# Shaping a minibinder for a DPP IV N-terminal domain-containing protein

The starting design is a helical, 94-residue minibinder that sits against a DPP IV N-terminal domain-containing protein from Caulobacteraceae. Every structure and binding effect here is computed rather than measured.

Target sequence: MRTLLLASTILLSAGSAVAQETPSNILTPERVFSSPSLNGPVAKGVSLSPDGQLVAFLRSREDNVDVQDLWAAPTGEGEPYKLIDARALVPDAGELSEAEKARRERMRISARGVVEYAWDQQGRYILAPLEGDIFLASRADGKVRRLTETPADEIDAKVSPKGNYVSWVRDQNLVIYDLATGKETPITDDGAGLITWATAEFIAQEEMDRDTGYW

Starting binder: HDGLLDERIRRLFRALVKLMFRFPGRSFREFLPVFLEIARHASREQRRELQRIIDEEYERLRRRGPPGFPDHEQSRRNFRTLTRAVRRLIREDS

Folding the sequences together gives this model.
């Protein structure tokens, strides 16, 4: 009896050693900021700028709780404001494509308007898909630029690390958009598609960075 | 630096407290769950630092009285609710 209890205690002690290697209940920047809404400890729709001076958040509209806008607020002094007004930018949003409806079901997204967004690495921009097109909000002046206006969906949009380009997938092809000129450059054209964002970012970096390191 | 919280995390929680009390109507109900969801993953020592952040931010809001700050009675009830919730988390095993 005593020997069996000691063996059980030893097995529980091995579990304690695993707990020491496994993060206990502690907040770290990695846990809070590494994944904005879907899988991290941070609640969906709230994201702090990289420098910690501005918090972005989604909020349902007063006139339609099923439609969300993007708001921002200083972490110091200052009042909250709308950064992306979904209905002002896309007043006549139509039906979602069947592919987008399926994606939203998998992602458990039921709202319209702004439903996802991300800060760029430098905290100069917020990139948001809105009703099938890509919008870029500038932090400095609050202006929102519509980057696409096509019947096709653009997905998996990302601002390049230095903030000079935006990439997305359209019709299973990687496209690079130059923020300075407004020119799109298709990087792939065979429709084989990119499997992951890591593959897309690697290709974009190789195509753009080999010339000047401008990516 | 008098706590265990990273500065970016401290700024996030300060912002959440400010937002809880900023908008008339539903703002407390909108942001309290966000605050508590993140706070559940904090260590006991970090949860104590969160209570200090709540106290500091509420006192700042009271002294400055910005436009749109909720009336004093509802703000006091909301502050007590937030404080009780965090103190409960401090007492719980992680």
């Amino acid at each position: 009896m005593r020997t069996l209890l000691l063996a059980s205690t030893i097995l529980l002690s091995a579990g304690s050693a695993v707990a020491q290697e496994t993060p206990s209940n502690i907040l770290t920047p990695e846990r809070v900021f590494s994944s904005p809404s879907l899988n991290g400890p941070v609640a969906k729709g709230v994201s702090l700028s990289p420098d910690g001076q501005l918090v972005a958040f989604l909020r349902s509209r007063e006139d339609n709780v099923d439609v969300q806008d993007l708001w921002a607020a200083p972490t110091g002094e200052g009042e909250p404001y709308k950064l992306i007004d979904a209905r002002a930018l896309v007043p006549d949003a139509g039906e979602l494509s069947e592919a987008e409806k399926a994606r939203r079901e998998r992602m458990r997204i039921s709202a319209r308007g702004v439903v996802e967004y991300a800060w760029d690495q430098q905290g100069r921009y917020i990139l948001a898909p809105l009703e099938g097109d890509i919008f870029l909000a500038s932090r400095a002046d609050g202006k929102v630029r519509r980057l696409t206006e096509t019947p096709a969906d653009e997905i998996d949009a990302k601002v390049s690390p230095k903030g000079n380009y935006v990439s997305w997938v359209r019709d299973q092809n990687l496209v690079i958009y130059d923020l300075a000129t407004g020119k799109e450059t298709p990087i792939t054209d065979d429709g084989a598609g990119l499997i992951t964002w890591a593959t897309a970012e690697f290709i974009a970096q190789e195509e753009m960075d080999r010339d000047t390191g401008y990516w | 630096h008098d706590g265990l919280l990273d500065e970016r995390i401290r700024r996030l929680f300060r912002a959440l407290v400010k937002l809880m009390f900023r908008f008339p109507g539903r703002s407390f109900r909108e942001f309290l769950p966000v605050f508590l969801e993140i706070a559940r993953h904090a260590s006991r020592e970090q949860r104590r630092e969160l209570q200090r952040i709540i106290d500091e931010e509420y006192e700042r809001l009271r002294r400055r009285g910005p436009p749109g700050f909720p009336d004093h009675e509802q703000s006091r009830r909301n502050f007590r609710t937030l404080t009780r919730a965090v103190r409960r988390l401090i007492r719980e095993d992680s």

The binder's first helix runs from a hydrophobic patch around target Leu27 and Phe33 to a strand bearing target Val55 and Phe57. Its second helix returns from target Arg59 toward Leu27, near which the two backbones form hydrogen bonds. Each trial makes swaps in the incumbent, the best binder so far.

## Phe23Tyr + Ser43Met

Q: Tighter or looser binding after Phe23Tyr + Ser43Met?

A: Looser, by prediction. In a binder loop, Phe23 rests against target Arg59, Trp71 and Pro80, whereas tyrosine keeps only Pro80, perhaps because its hydroxyl fits poorly. Binder Met43 preserves serine's backbone hydrogen bond to target Asn25. The starting design stays.

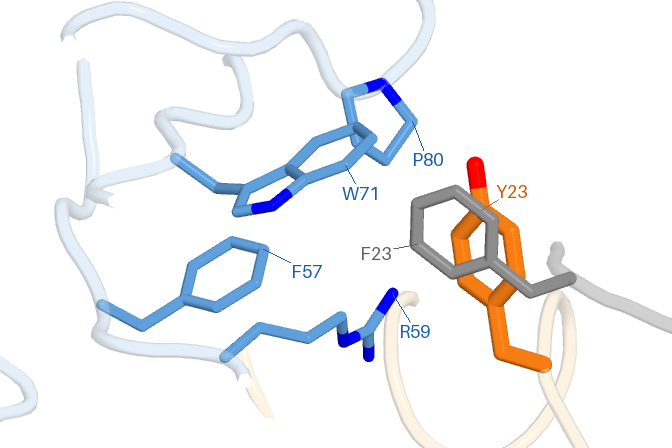
Phe23Tyr beside target Arg59, Trp71 and Pro80, with the old side chain gray, the new one orange and target residues blue. In every panel, a dashed line is a polar contact in that particular model; the description keeps to bonds found in a majority of the models.

## Leu12Lys + Phe13Leu

Q: Would Leu12Lys + Phe13Leu be preferred over the incumbent for engaging the target?

A: No, the incumbent is predicted to bind far better. First-helix Leu12 and Phe13 cover target Phe33 and Leu27, respectively. The variant cannot be placed reliably. Burying lysine's charge is a plausible cause, though shrinking position 13 may contribute.

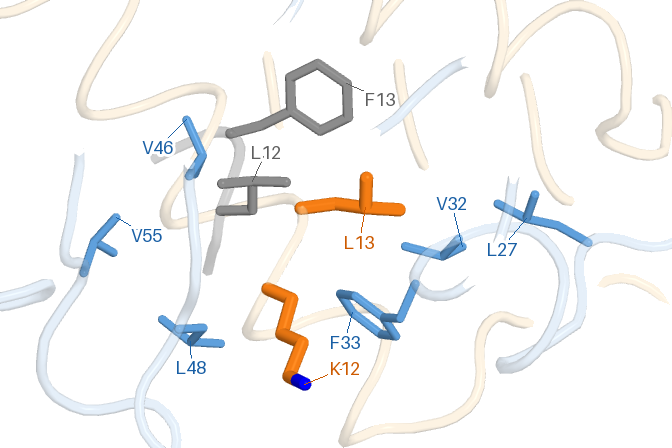
Leu12Lys + Phe13Leu with target Leu27, Phe33 and Leu48.

## Ala15Phe + His41Leu

Q: How does Ala15Phe + His41Leu fare compared with the incumbent?

A: Far worse in the prediction, with no dependable binding position. Binder Ala15 tucks against target Val55 and Thr75, where a phenyl ring may not fit. Second-helix His41 hydrogen-bonds to target Arg31, which leucine's side chain cannot do.

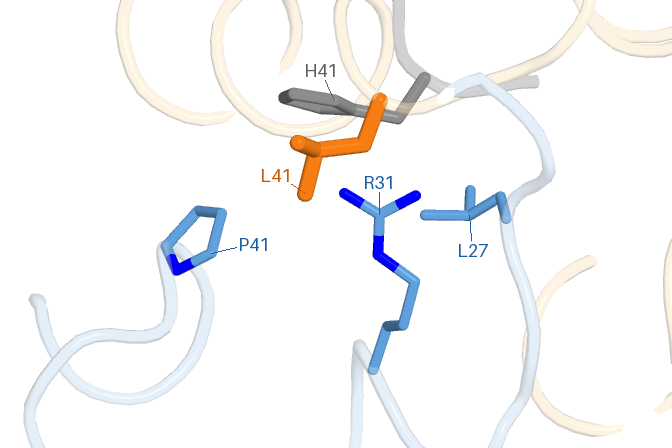
His41Leu near target Leu27, Arg31 and Pro41.

## Leu19Tyr + Ile38Met

Q: Does Leu19Tyr + Ile38Met make this a weaker binder?

A: Yes, it is predicted to be much weaker. First-helix Leu19 leans on target Phe57, while tyrosine finds no lasting partner. Second-helix Ile38 presses on target Leu27, which methionine only grazes. Hydrophobic packing thus loosens at both ends of the interface.

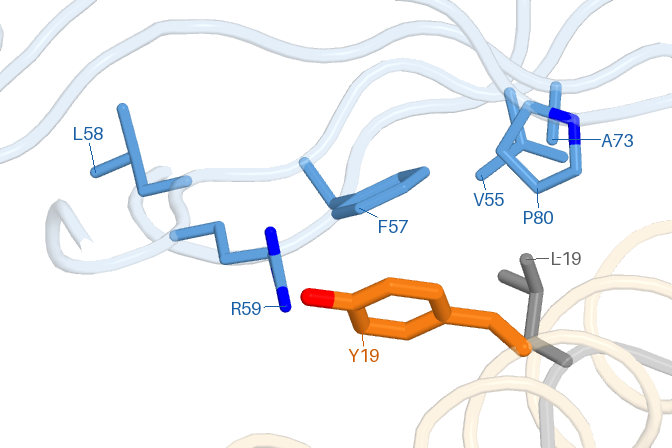
Leu19Tyr among target Val55, Phe57, Ala73 and Pro80.

## Arg26Lys + Gln46Val

Q: Does Arg26Lys + Gln46Val weaken or strengthen the binder's grip?

A: It weakens the predicted grip. Third-helix Gln46 lies against target Ile26 and Leu27 and hydrogen-bonds to the Leu27 backbone. Short, nonpolar valine loses these contacts. Binder position 26 also gives up a faint touch on target Glu62, and the binder shifts.

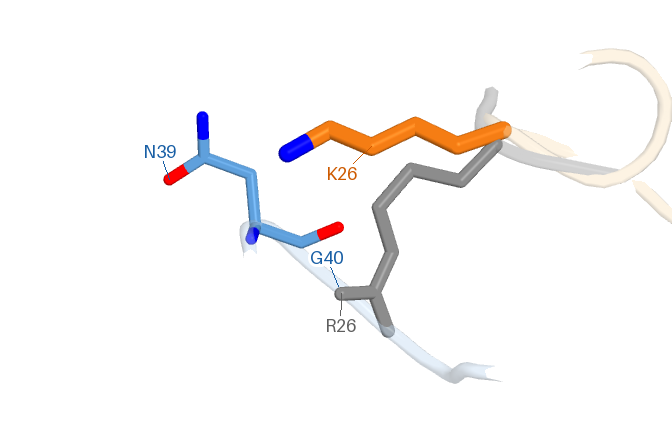
Arg26Lys near target Asn39 and Gly40, with the old binder laid onto the new pose.

## Arg8Phe + Arg26Asn

Q: Does Arg8Phe + Arg26Asn improve complementarity at the interface?

A: No, modelled binding worsens. First-helix Arg8 lies on target Phe33, but phenylalanine settles against target Leu48, Pro50 and Gly52. Binder Ile9 also leaves Phe33, so the new packing may not repay the old. Binder Asn26 makes no steady contact.

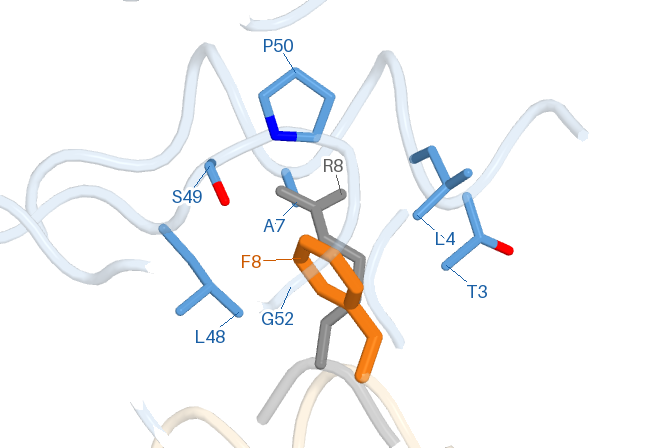
Arg8Phe beside target Leu48, Pro50 and Gly52.

## Ala15His + Ala42Asn

Q: Is binding tighter or looser with Ala15His + Ala42Asn?

A: Far looser, as predicted, and no reliable arrangement emerges. Both binder alanines sit directly against the target, Ala15 at Val55 and Thr75 and loop residue Ala42 at Leu27. Another failure with a ring at position 15 suggests limited room, although neither trial isolates that swap.

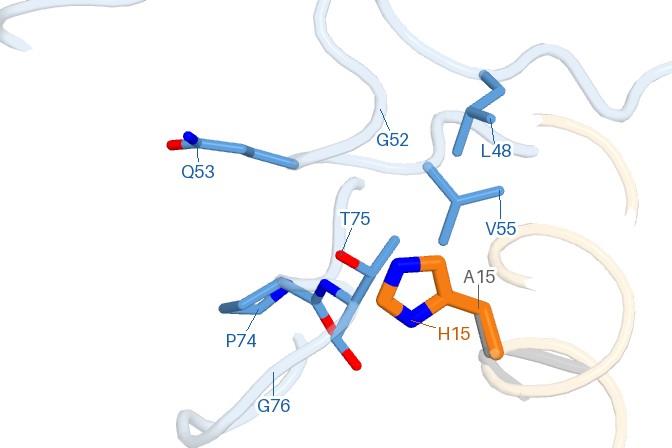
Ala15His near target Val55 and Thr75, with the variant laid onto the earlier design's pose.

## His41Phe + Arg64Lys

Q: Would His41Phe + Arg64Lys be preferred over the incumbent?

A: Yes, it is predicted to bind better and becomes the incumbent. Binder Phe41 keeps the backbone pairing with target Ile26 and replaces the hydrogen bond to target Arg31 with packing. Aromatic rings sit well against arginine, which may explain the gain. It comes even though third-helix position 64 loses its salt bridge to target Glu77.

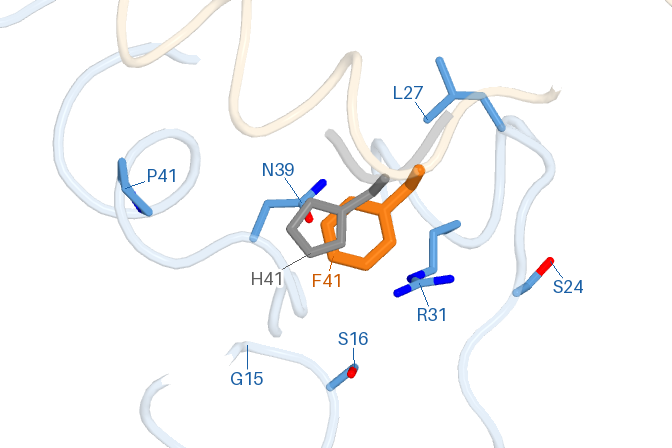
His41Phe with target Leu27, Arg31 and Pro41.

## Arg8Ala + Lys18Leu

Q: How does Arg8Ala + Lys18Leu fare against the target?

A: Worse than the incumbent, by computation. Binder Ala8 still touches target Phe33 but loses arginine's hydrogen bonds to the target backbone at Ser49 and Pro50. First-helix Leu18 trades lysine's bonds to the backbone of target Pro74, Gly76 and Gly78 for packing against Thr75. These target loops seem to favor hydrogen-bond donors.

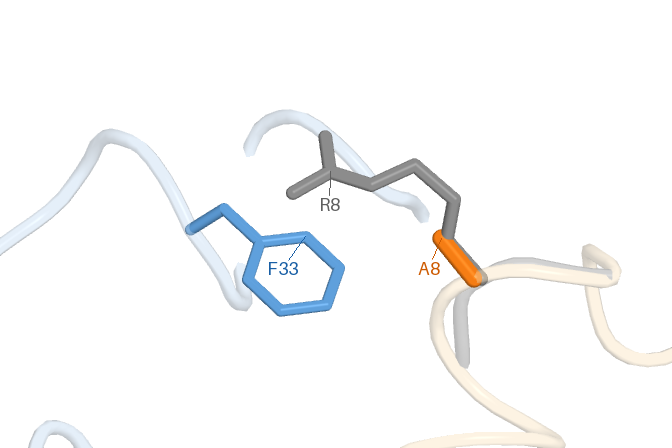
Arg8Ala beside target Phe33, with the old binder laid onto the new pose.

## Glu30Gln + Arg80Glu

Q: Is the binder weaker after Glu30Gln + Arg80Glu?

A: Stronger, in fact, by prediction, and both swaps carry forward. Second-helix Glu30 forms a salt bridge with target Arg59. In a shifted pose, glutamine instead hydrogen-bonds to the backbone of target Lys44 and Leu58 and packs against Lys44 and Val46. Its amide can donate hydrogen bonds, as glutamate cannot, which may be the advantage. Binder position 80 has no steady contact before or after, so its contribution is unclear.

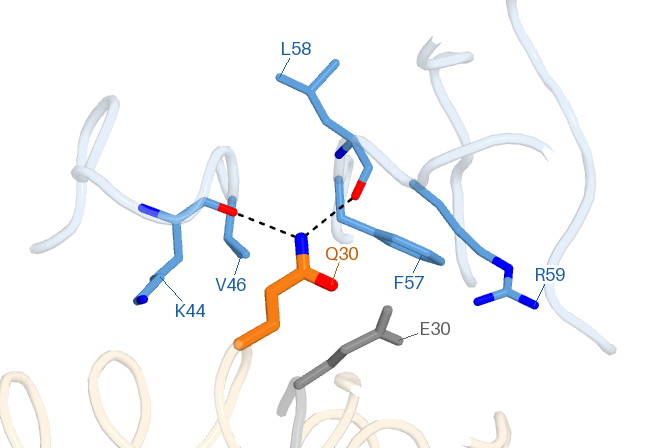
Glu30Gln among target Lys44, Val46, Leu58 and Arg59.

## Leu12Phe + Phe41Gln

Q: Does Leu12Phe + Phe41Gln strengthen or weaken the grip?

A: It greatly weakens the modelled grip. Binder Phe12 adds target Val32, Val46 and Val55 to leucine's partners, but the binder moves and its Phe23 leaves target Trp71. Binder Gln41 retains the backbone pairing but loses packing on target Arg31 and Leu38. Either extra bulk at 12 or the missing ring at 41 could be responsible.

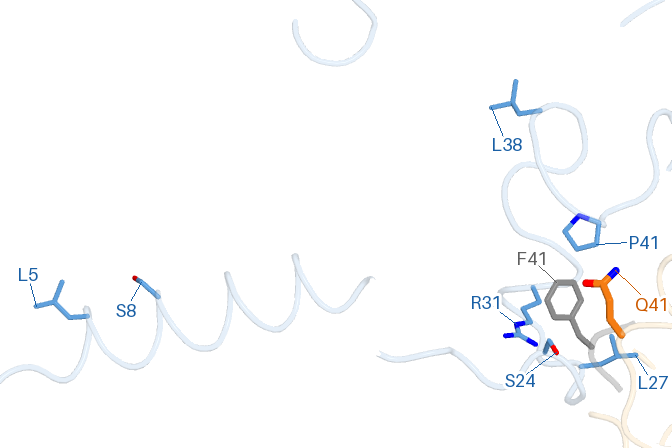
Phe41Gln near target Arg31, Leu38 and Pro41.

## Ile9Thr + Lys18Leu

Q: Does Ile9Thr + Lys18Leu improve the fit to the target?

A: No, predicted binding worsens sharply. First-helix Ile9 nestles among target Leu27, Thr28, Pro29, Val32 and Phe33. Smaller, polar threonine only skims this largely hydrophobic patch, probably underfilling it. Binder position 18 loses a light touch on target Gly76, and the pose changes.

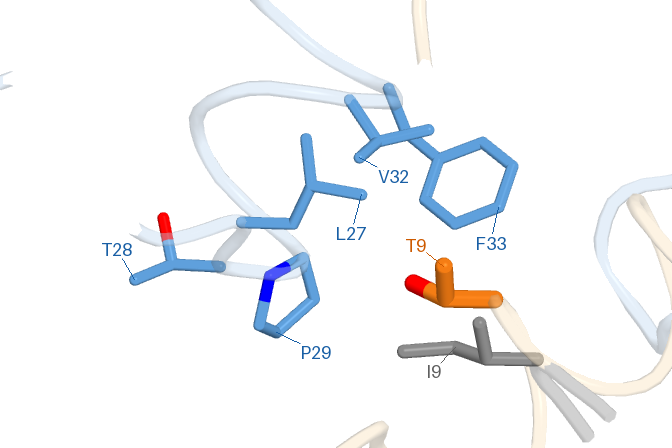
Ile9Thr against target Leu27, Pro29, Val32 and Phe33.

## Ile9Phe + Arg22Leu

Q: Tighter or looser binding after Ile9Phe + Arg22Leu?

A: Looser, in the model. Binder Phe9 keeps most of isoleucine's partners but loses target Phe33 as the binder shifts, suggesting that shape matters alongside hydrophobicity. First-helix Leu22 exchanges arginine's salt bridge to target Glu79 for contact with target Pro80, another possible cost.

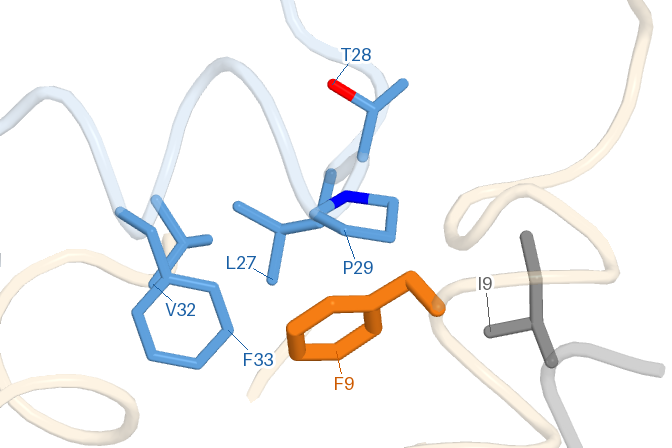
Ile9Phe against target Leu27, Pro29, Val32 and Phe33.

## Arg8Asn + Ala42Val

Q: Would Arg8Asn + Ala42Val be preferred for engaging the target?

A: No, the incumbent is expected to bind better. Binder Arg8 now touches target Phe33 and hydrogen-bonds to the target's Asp51 backbone, while shorter asparagine merely brushes that loop. Binder Val42 loses alanine's contact with target Leu27, and in the altered pose binder Ile9 leaves Leu27 too.

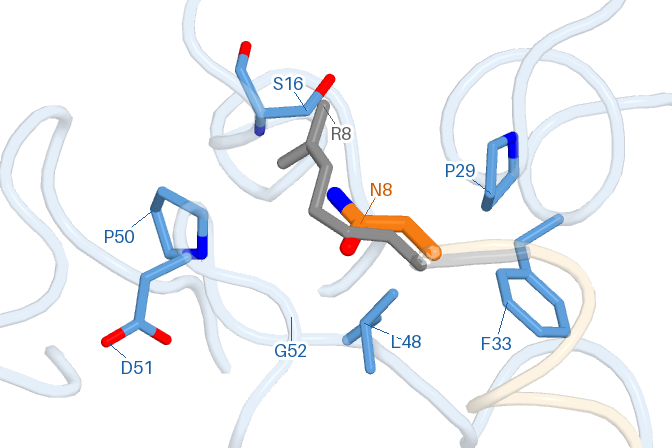
Arg8Asn near target Phe33, Pro50 and Asp51.

## Phe23Gly + Gln30Lys

Q: How does Phe23Gly + Gln30Lys compare with the incumbent?

A: It fares far worse in the prediction, with no trustworthy placement. Glycine removes the binder ring that meets target Phe57, Arg59, Trp71 and Pro80. Lysine replaces the backbone-binding amide with a positive charge that target Lys44 and Arg59 may repel.

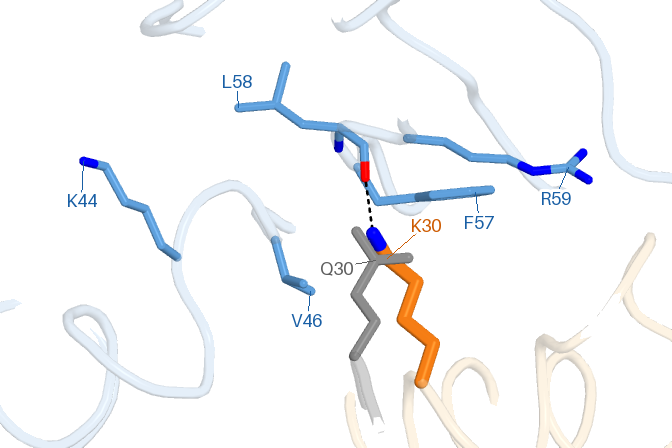
Gln30Lys with target Lys44, Leu58 and Arg59.

## Arg8Leu + Phe41Leu

Q: Does Arg8Leu + Phe41Leu make the binder weaker?

A: Yes, weaker by prediction. Binder Leu8 cannot supply arginine's hydrogen bond to target Asp51. Binder Leu41 loses both the backbone pairing with target Ile26 and the packing on target Arg31 and Leu38. In the shifted pose both leucines make only glancing contact, perhaps for lack of reach.

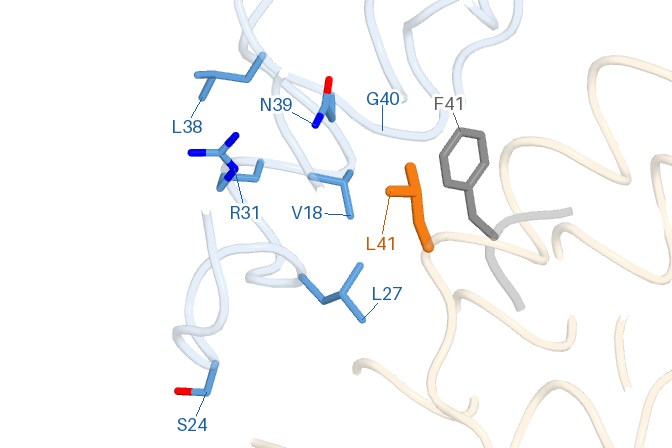
Phe41Leu near target Leu27, Arg31 and Leu38.

## Asp6Pro + Met20Ser

Q: Does Asp6Pro + Met20Ser weaken or strengthen the grip?

A: It strengthens the predicted grip, giving a new incumbent. Binder Pro6, like aspartate, touches target Pro29, and binder position 20 has no steady contact either way, so these contacts do not explain the gain. Proline may stiffen the loop entering the first helix. The binder resettles, its Arg8 leaving target Asp51 to meet Leu48 and hydrogen-bond to the Ser49 and Pro50 backbone.

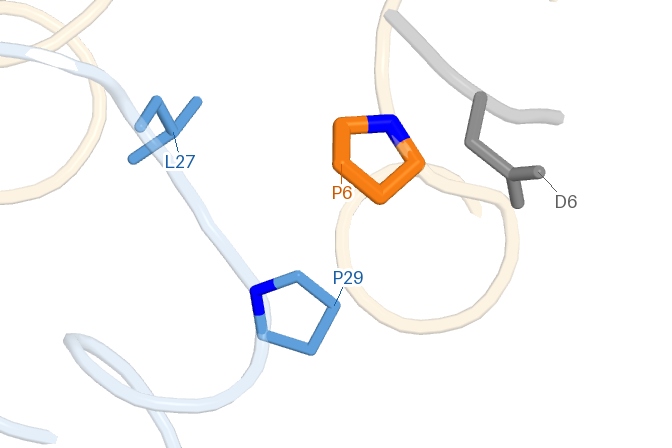
Asp6Pro beside target Leu27 and Pro29.

## Arg8Gly + Ile38Ala

Q: Does Arg8Gly + Ile38Ala improve complementarity?

A: No, computed binding becomes far worse. Glycine loses arginine's packing on target Phe33 and Pro50 and its hydrogen bonds to the target backbone, and it may also destabilize the helix. Binder Ala38 still reaches target Leu27, but offers less hydrophobic surface.

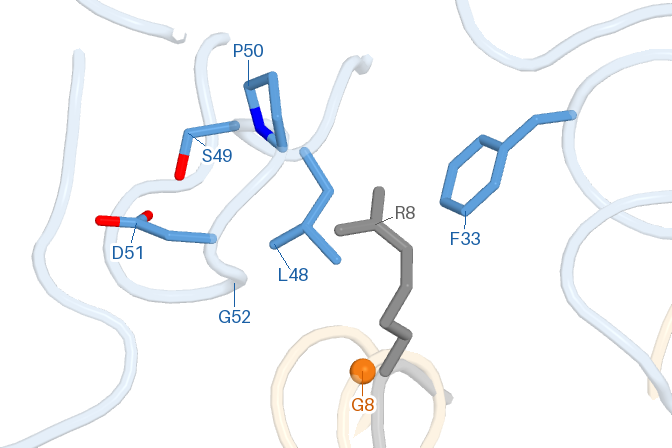
Arg8Gly with target Phe33, Leu48, Ser49 and Pro50.

## The resulting design

The best design overall carries His41Phe + Arg64Lys, Glu30Gln + Arg80Glu and Asp6Pro + Met20Ser. It is predicted to bind far better than the start, with a confidently modelled interface.

Final binder: HDGLLPERIRRLFRALVKLSFRFPGRSFRQFLPVFLEIARFASREQRRELQRIIDEEYERLRRKGPPGFPDHEQSRRNFETLTRAVRRLIREDS

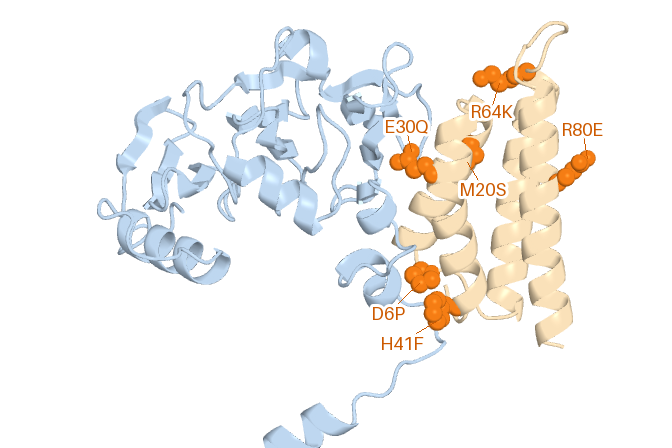
The final complex, with the target pale blue, the binder pale orange and side chains that differ from the start as orange spheres.

## What this target wants

Because the swaps come in pairs, preferences at single positions are inferences. The predictions favor a closely fitted hydrophobic face: binder Ile9, Leu12 and Ile38 around target Leu27 and Phe33, and binder Leu19 and Phe23 around target Phe57 and Pro80, with a small alanine at 15 between them.

Around that face, they favor phenylalanine at 41 against target Arg31, possibly proline at 6, and side chains that can donate hydrogen bonds to exposed target backbone: arginine at 8, lysine at 18 and glutamine at 30.

They disfavor rings at 15, larger residues at 42, charge or added polarity within the hydrophobic face, and replacing Arg8, Lys18 or Gln46 with nonpolar residues. Salt bridges need not all be preserved, since those from binder positions 30 and 64 disappear in trials that improve predicted binding.